# Substitutions in a minibinder against a non-heme iron oxygenase ferredoxin subunit

The target is a non-heme iron oxygenase ferredoxin subunit from Alphaproteobacteria.

Target sequence: MQNNEWVNFCALDDIPEEGMHHIEMGEKWIVVYRLDDAVYATDNICPHAFALLSDGWLEDGVIECPLHGALFDVKNGAVLRGPADCAIRTYPVKIEQGRVFVDMAVQSA

Starting binder sequence: GGYTLANASEEELEWIREEIEKFILEQSKKMGFKVKSIVIKQWPRKGKIVQEVIVEAEEPLSYEVQLELFMKIKRRERELLDILAQ

Predicted complex (target, then binder):
């Protein structure tokens, strides 16, 4: 059975529309993305190379890594364009009373 | 919003490179590894200056040590940018 670890990440208003917000939670660096009325969450470190996705560019639900231009779908973490060859980990998100919660529970395949 | 390297002069960019290099050497002593080379690249891209830091150690570093170093470098980078923005 998977246990949820919902963390109160930020206010929804902390995330610019079509923008990003990131937090360092110990050794976990997480970024959230706001797309209209939805929020998505992924690891903030690009899986291809040591770089922060939050330093890159978000357009139409696609995040571009600032270092070598890898593209990922923020909704599901899929690689849309190399040089990256593996997906980014995503995290469940819920919005309650104007707050963004991220489920930090570890999930196994 | 926010500050980026895009507003930095070449002198400020050189200062950032020097400070990051010093910082890496300091951290290598604390973390217990010897540095073979440090290469810091800076180039303009989409309205920002992108910085790539390549550290070669005398002996291969574990992923965990590489990640810890990366995180420390990113925090130091933000500190330096805050100084330039004053």
């Amino acid at each position: 059975m998977q246990n949820n670890e919902w963390v109160n990440f930020c206010a929804l208003d902390d995330i610019p529309e079509e923008g990003m917000h990131h937090i360092e939670m110990g050794e976990k660096w997480i970024v959230v993305y706001r797309l209209d009325d939805a929020v998505y969450a992924t690891d903030n470190i690009c899986p291809h190379a040591f770089a922060l996705l939050s330093d890159g560019w978000l357009e139409d639900g696609v995040i571009e890594c600032p270092l070598h231009g890898a593209l990922f779908d923020v909704k599901n973490g899929a690689v849309l364009r190399g040089p990256a060859d593996c997906a980014i980990r995503t995290y469940p998100v819920k919005i309650e009373q104007g707050r963004v919660f991220v489920d930090m529970a570890v999930q196994s395949a | 919003g926010g500050y980026t390297l895009a507003n930095a002069s070449e002198e400020e960019l050189e200062w950032i490179r020097e400070e990051i290099e010093k910082f890496i050497l300091e951290q290598s002593k604390k973390m217990g590894f010897k540095v073979k080379s440090i290469v810091i690249k800076q180039w303009p891209r989409k309205g920002k200056i992108v910085q790539e830091v390549i550290v070669e150690a005398e002996e291969p570093l574990s992923y965990e040590v590489q990640l810890e170093l990366f995180m420390k470098i990113k925090r130091r980078e933000r500190e330096l940018l805050d100084i330039l923005a004053q």

All structures and binding changes here come from a computational model that evaluates predicted interfaces, and none is measured.

## The first strand and second helix

The first mutant carries V39I, in the binder's first strand, where V39 makes no steady contact with the target. Predicted binding is unchanged. I39 makes none either, so the starting design remains the incumbent, the best so far and the parent of the next mutant.

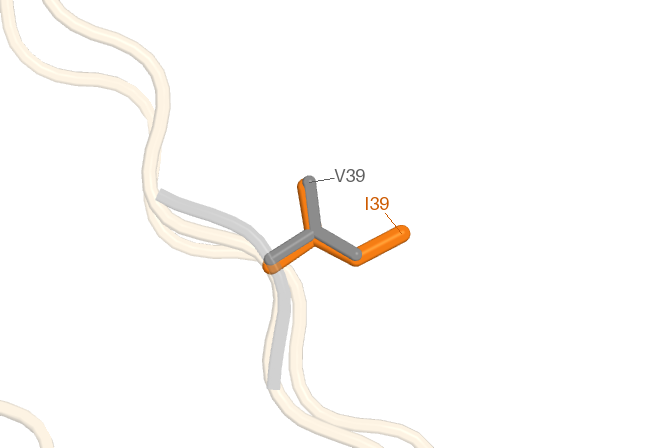
Close-up of V39I, with the old side chain gray and the new one orange; target residues, blue in these close-ups, are too distant to appear. These views use one predicted model apiece and draw its polar contacts as dashes; the text goes by what most predictions agree on, which may be fewer bonds.

L67W and F70W enlarge neighbors in the binder's second helix. L67 rests on target F50, while F70 lies against target I45, F50, A51 and L52. The calculation disfavors the pair, although W67 adds target I45, and W70 adds target W29 and a hydrogen bond to the F50 backbone. The contacts do not explain the loss.

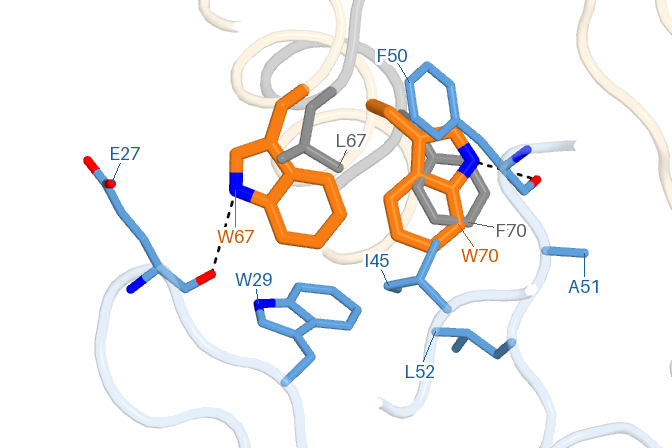
L67W and F70W with target W29, I45, F50, A51 and L52.

## Around target W57

K48M alters the binder's second strand, where K48 lies against target W57 and hydrogen-bonds to the backbone of target D55 and G56. The substitution is expected to reduce affinity. Methionine keeps the tryptophan contact but cannot donate side-chain hydrogen bonds, which probably accounts for the cost.

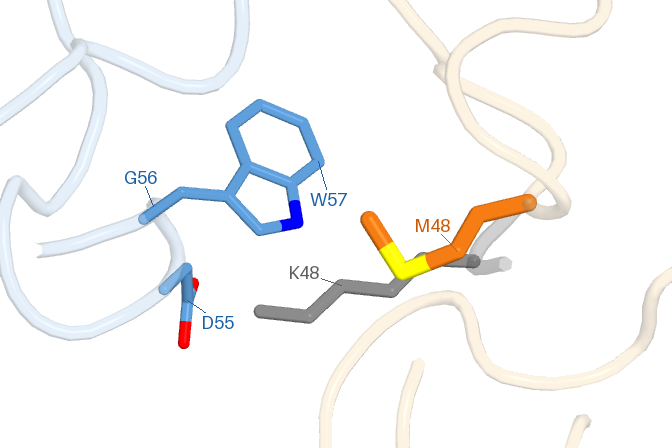
K48M with target D55, G56 and W57.

The next mutant combines K46L with K48G. Besides removing K48's side chain, it replaces a binder loop lysine that touches target W57 and forms a salt bridge with target E64. Predicted binding is reduced. L46 retains only the W57 contact and G48 has no steady partner, so either substitution could contribute.

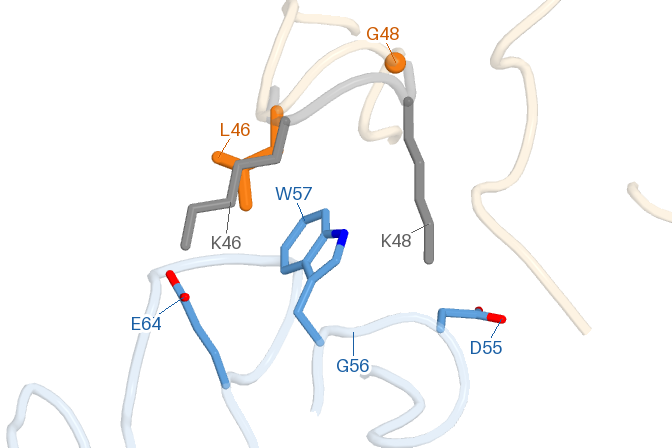
K46L and K48G with target D55, G56, W57 and E64.

K46Y and F70R replace that same loop lysine and the phenylalanine covering target I45 and F50 through L52. The calculation strongly disfavors this mutant and cannot place it reliably on the target. Putting a charge on a largely nonpolar patch is a plausible cause, though the tyrosine may share responsibility.

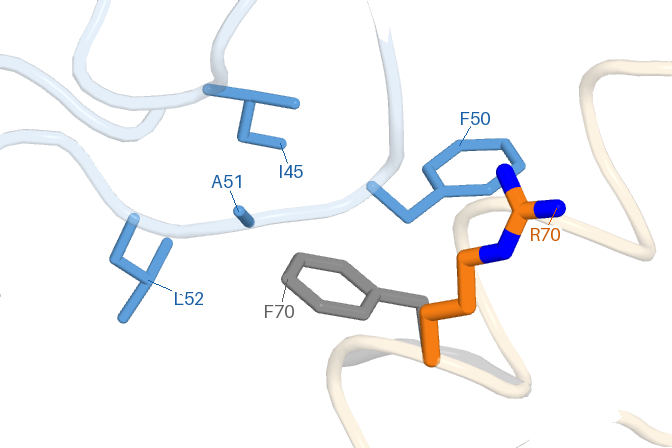
F70R overlaid on the incumbent's pose, with target I45, F50, A51 and L52.

K46V changes only the lysine that meets target W57 and E64. The calculation shows no clear preference. V46 loses the salt bridge but still touches W57 and hydrogen-bonds to it through the binder backbone, suggesting that the charge is dispensable. The incumbent keeps K46.

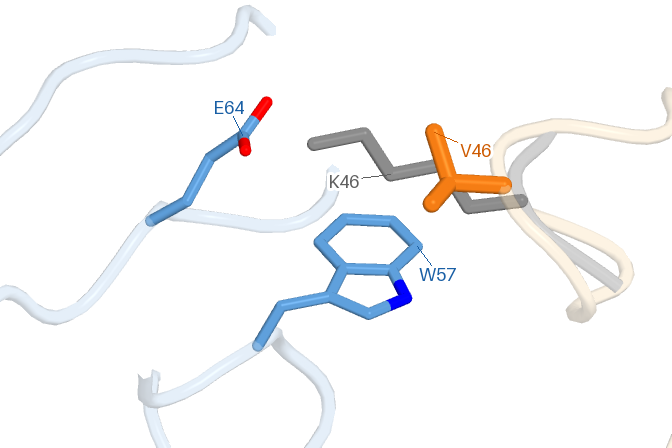
K46V with target W57 and E64.

## The second helix and its neighboring strand

F70M puts a flexible chain in place of the binder's ring over target I45, F50, A51 and L52. This is expected to hurt binding. M70 reaches only F50, and binder Y63 loses its own contact with that residue. Hydrophobicity alone seems insufficient without the ring's broad face.

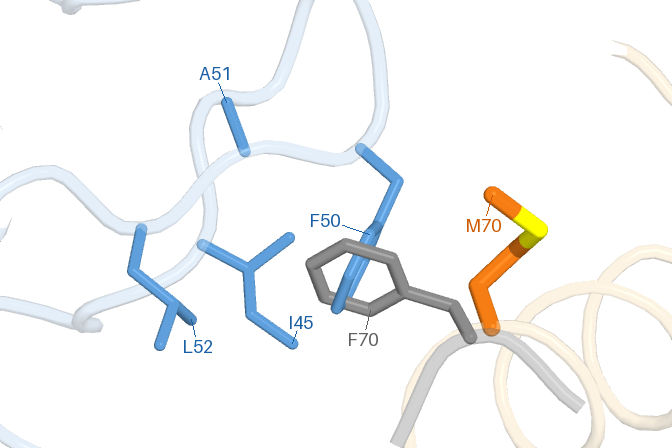
F70M with target I45, F50, A51 and L52.

M71L and R75K are conservative substitutions in the same helix. M71 touches target E27 and W29, while R75 lies against W29 and pairs with target E24. Predicted binding stays about level, and neither is adopted. L71 gives up E27, but both new residues meet W29 and K75 preserves the salt bridge, which may explain the tolerance.

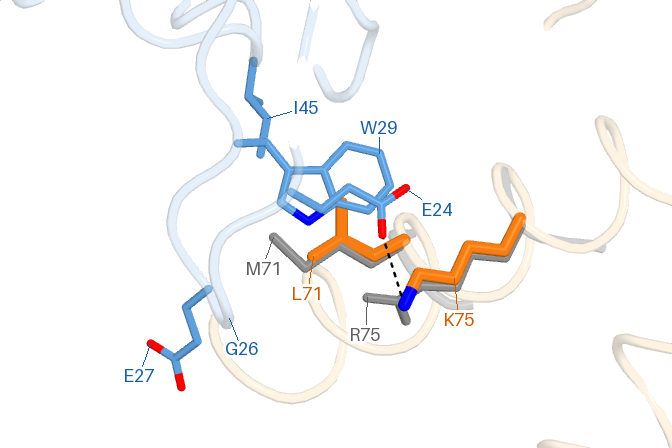
M71L and R75K with target E24, E27 and W29.

F70Y adds a hydroxyl to the binder ring that spans target I45 and F50 through L52. Affinity is expected to remain much the same. Y70 keeps those contacts and hydrogen-bonds to the target's L52 backbone, while binder V50 gains contact with target P66. The new bond may merely repay the cost of stripping water from the hydroxyl. F70 stays.

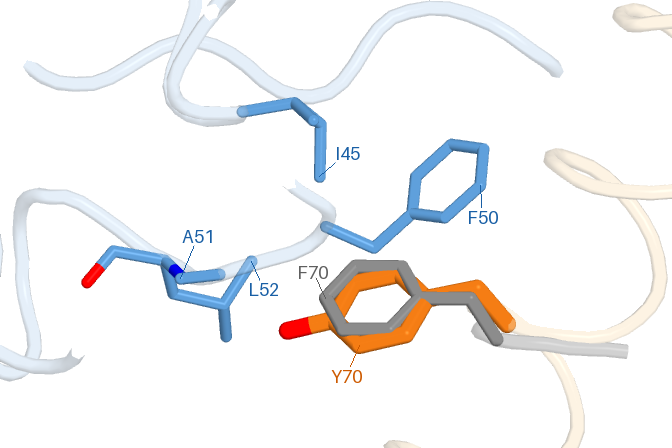
F70Y with target I45, F50, A51 and L52.

K48A and V50A trim the binder's second strand, where K48 engages target D55, G56 and W57, and V50 rests on target L67. The calculation disfavors the mutant. A48 has no steady contact and A50 only grazes target P66. In the helix, binder K74 loses target W29 and binder R78 loses its salt bridge to target E24, so shortening the strand's side chains may loosen the wider fit.

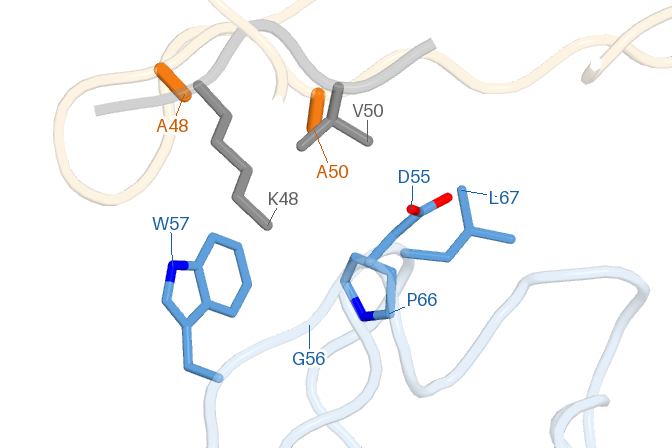
K48A and V50A with target D55, G56, W57, P66 and L67.

R78K shortens the binder side chain in that salt bridge with target E24. Predicted binding is essentially unchanged. K78 finds no steady partner, and binder K74 slips off target W29. The bridge appears to add little, perhaps because binder R75 also pairs with E24. The starting design is still the incumbent.

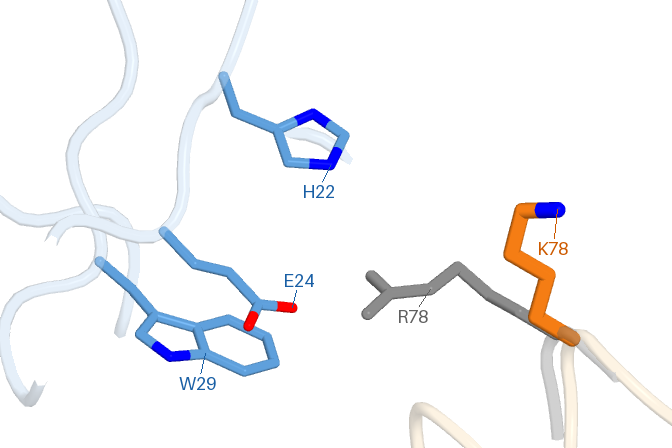
R78K with target H22, E24 and W29.

## Around target F50, E27 and W29

Y3I changes a binder loop residue with no steady target contact, and Q66E changes a second-helix residue that leans on target F50. The calculation favors the pair, and this mutant becomes the incumbent. I3 just brushes target D55, while E66 meets F50 as glutamine did. These contacts offer no clear explanation, and neither substitution can be credited alone.

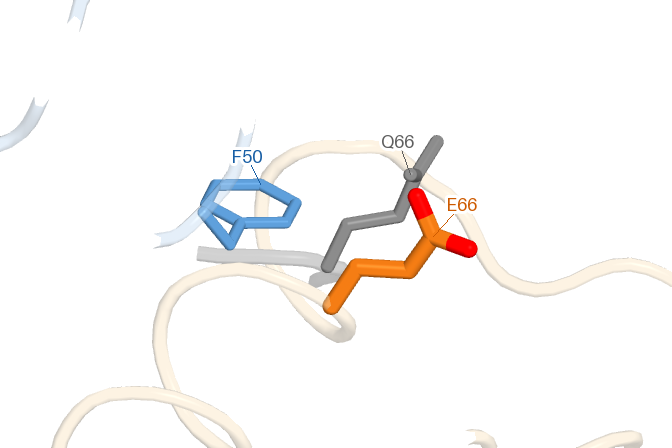
Q66E with target F50.

On this background, M71K replaces the binder methionine that touches target E27 and W29. Predicted binding is improved, and K71 joins I3 and E66 in the incumbent. The lysine forms a salt bridge with E27, hydrogen-bonds to its backbone, and lies against target W29 and I45. It likely suits this mixed surface because its hydrocarbon stem covers nonpolar groups while its charged tip complements the acid.

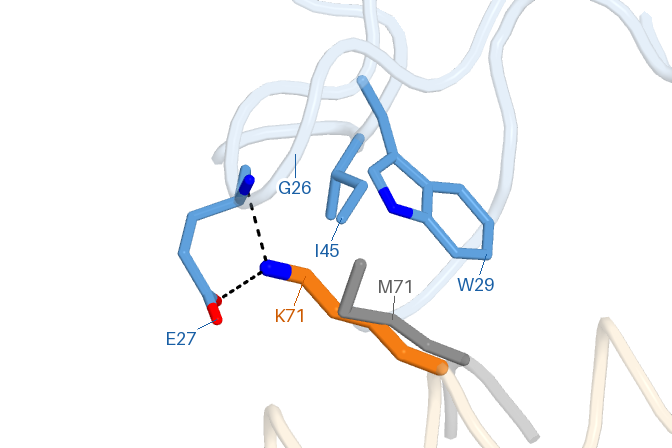
M71K with target E27, W29 and I45.

L67I and K71S come next. Binder L67 sits on target F50, and K71 engages target E27, W29 and I45. Together the substitutions are expected to reduce affinity sharply. I67 keeps F50 and adds I45, while S71 touches and hydrogen-bonds to W29 but no longer reaches E27 or I45. Losing lysine's reach and charge is a likely factor, although isoleucine, which is less suited to helices, may also matter.

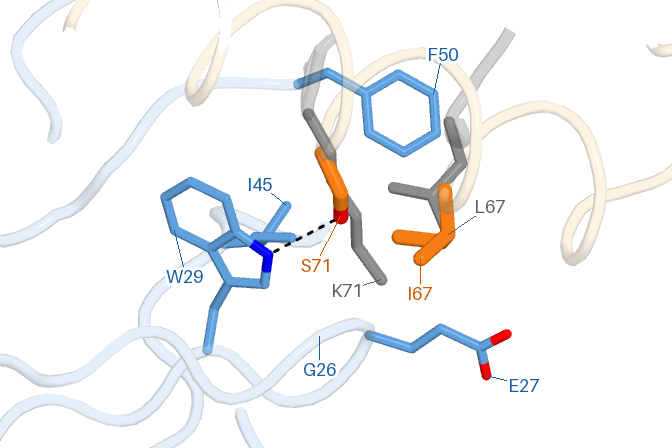
L67I and K71S with target E27, W29, I45 and F50.

F70L substitutes a branched side chain for the binder's ring on target I45, F50, A51 and L52. Predicted binding is greatly reduced. Like methionine, leucine reaches only F50. Binder Y63 and E66 lose F50, and a backbone hydrogen bond from binder K46 to target W57 disappears, though binder R45 gains one to the target's C65 backbone. The ring probably helps seat the whole helix.

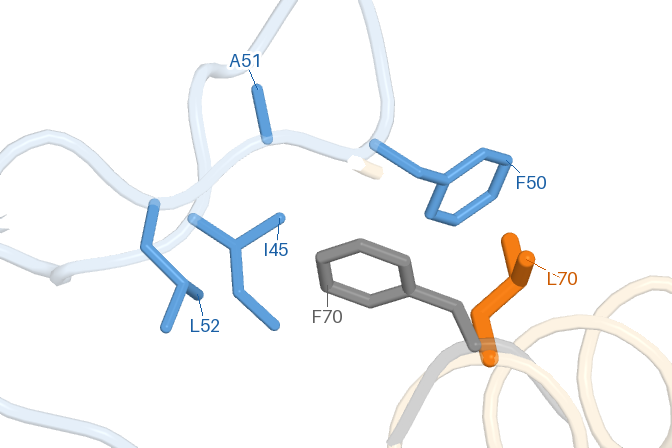
F70L with target I45, F50, A51 and L52.

## Around target E64, P66 and L67

R45A is paired with K48R. In the binder's first strand, R45 touches target W57, bridges to E64 and hydrogen-bonds to the P66 backbone, while sitting near the like charge of target R81. K48 engages target D55, G56 and W57. The combination is expected to hurt binding. R48 reproduces lysine's contacts, whereas A45 keeps only W57. This points toward the loss of R45's polar interactions, though neither substitution is tested alone.

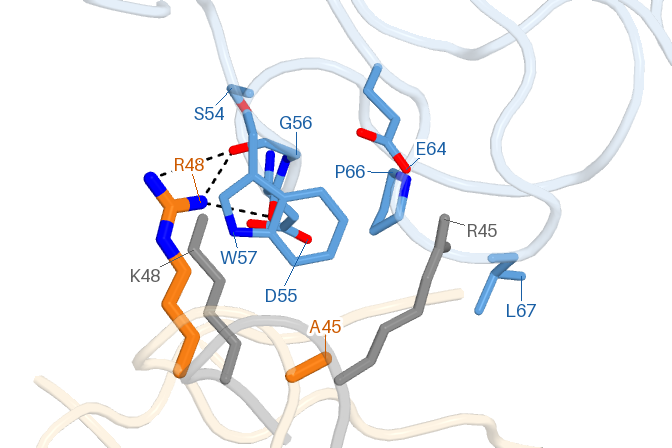
R45A and K48R with target D55, G56, W57, E64 and P66.

E52R reverses the charge of a residue in the binder's second strand that rests against target L67. The calculation disfavors it. R52 still touches that leucine, so the contacts leave the result unexplained.

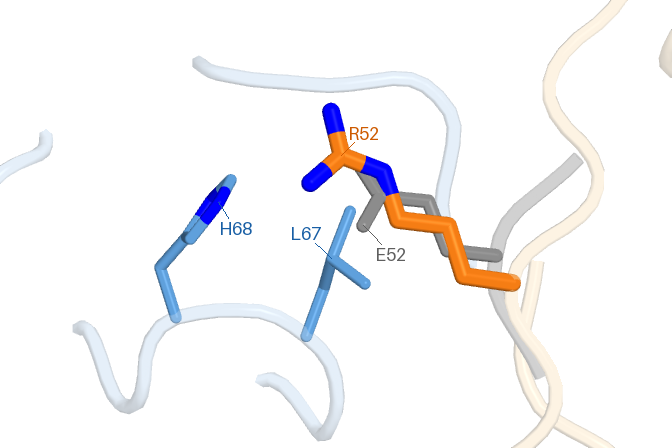
E52R with target L67 and H68.

## What the target wants

The overall best is the incumbent carrying Y3I, Q66E and M71K. Its interface is predicted with confidence, and its computed binding is far better than that of the starting design.

Final binder sequence: GGITLANASEEELEWIREEIEKFILEQSKKMGFKVKSIVIKQWPRKGKIVQEVIVEAEEPLSYEVELELFKKIKRRERELLDILAQ

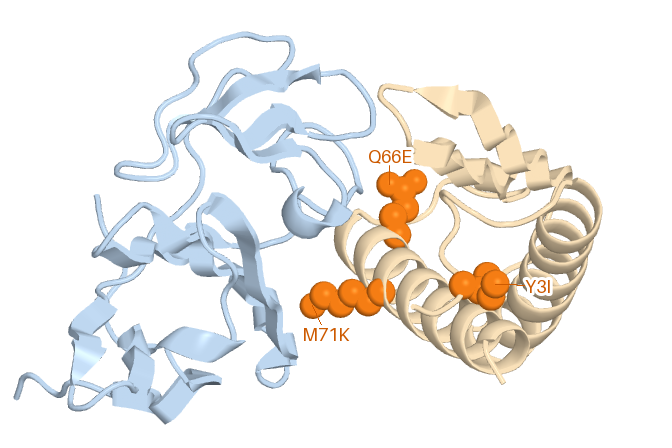
The final complex, with the target pale blue, the binder pale orange and side chains that differ from the start as orange spheres.

The predictions favor phenylalanine or tyrosine at binder position 70, covering target I45, F50, A51 and L52, with binder Y63, E66 and L67 gathered around F50. At position 71 they favor lysine, which joins nonpolar contact at target W29 to charge pairing with E27. Nearby, binder K74 and R75 lie against W29 and pair with target D55 and E24, respectively.

Around target W57, the predictions favor a long hydrogen-bond donor at binder position 48, reaching the backbone of target D55 and G56, and probably arginine at 45, facing target E64 and P66. Binder positions 39, 46 and 78 tolerate the single substitutions tried.

The calculation argues against methionine or leucine at binder position 70, a nonpolar residue at 48 and arginine at 52. Tryptophans at 67 and 70, arginine at 70 and serine at 71 also look best avoided, though that evidence comes only from double mutants.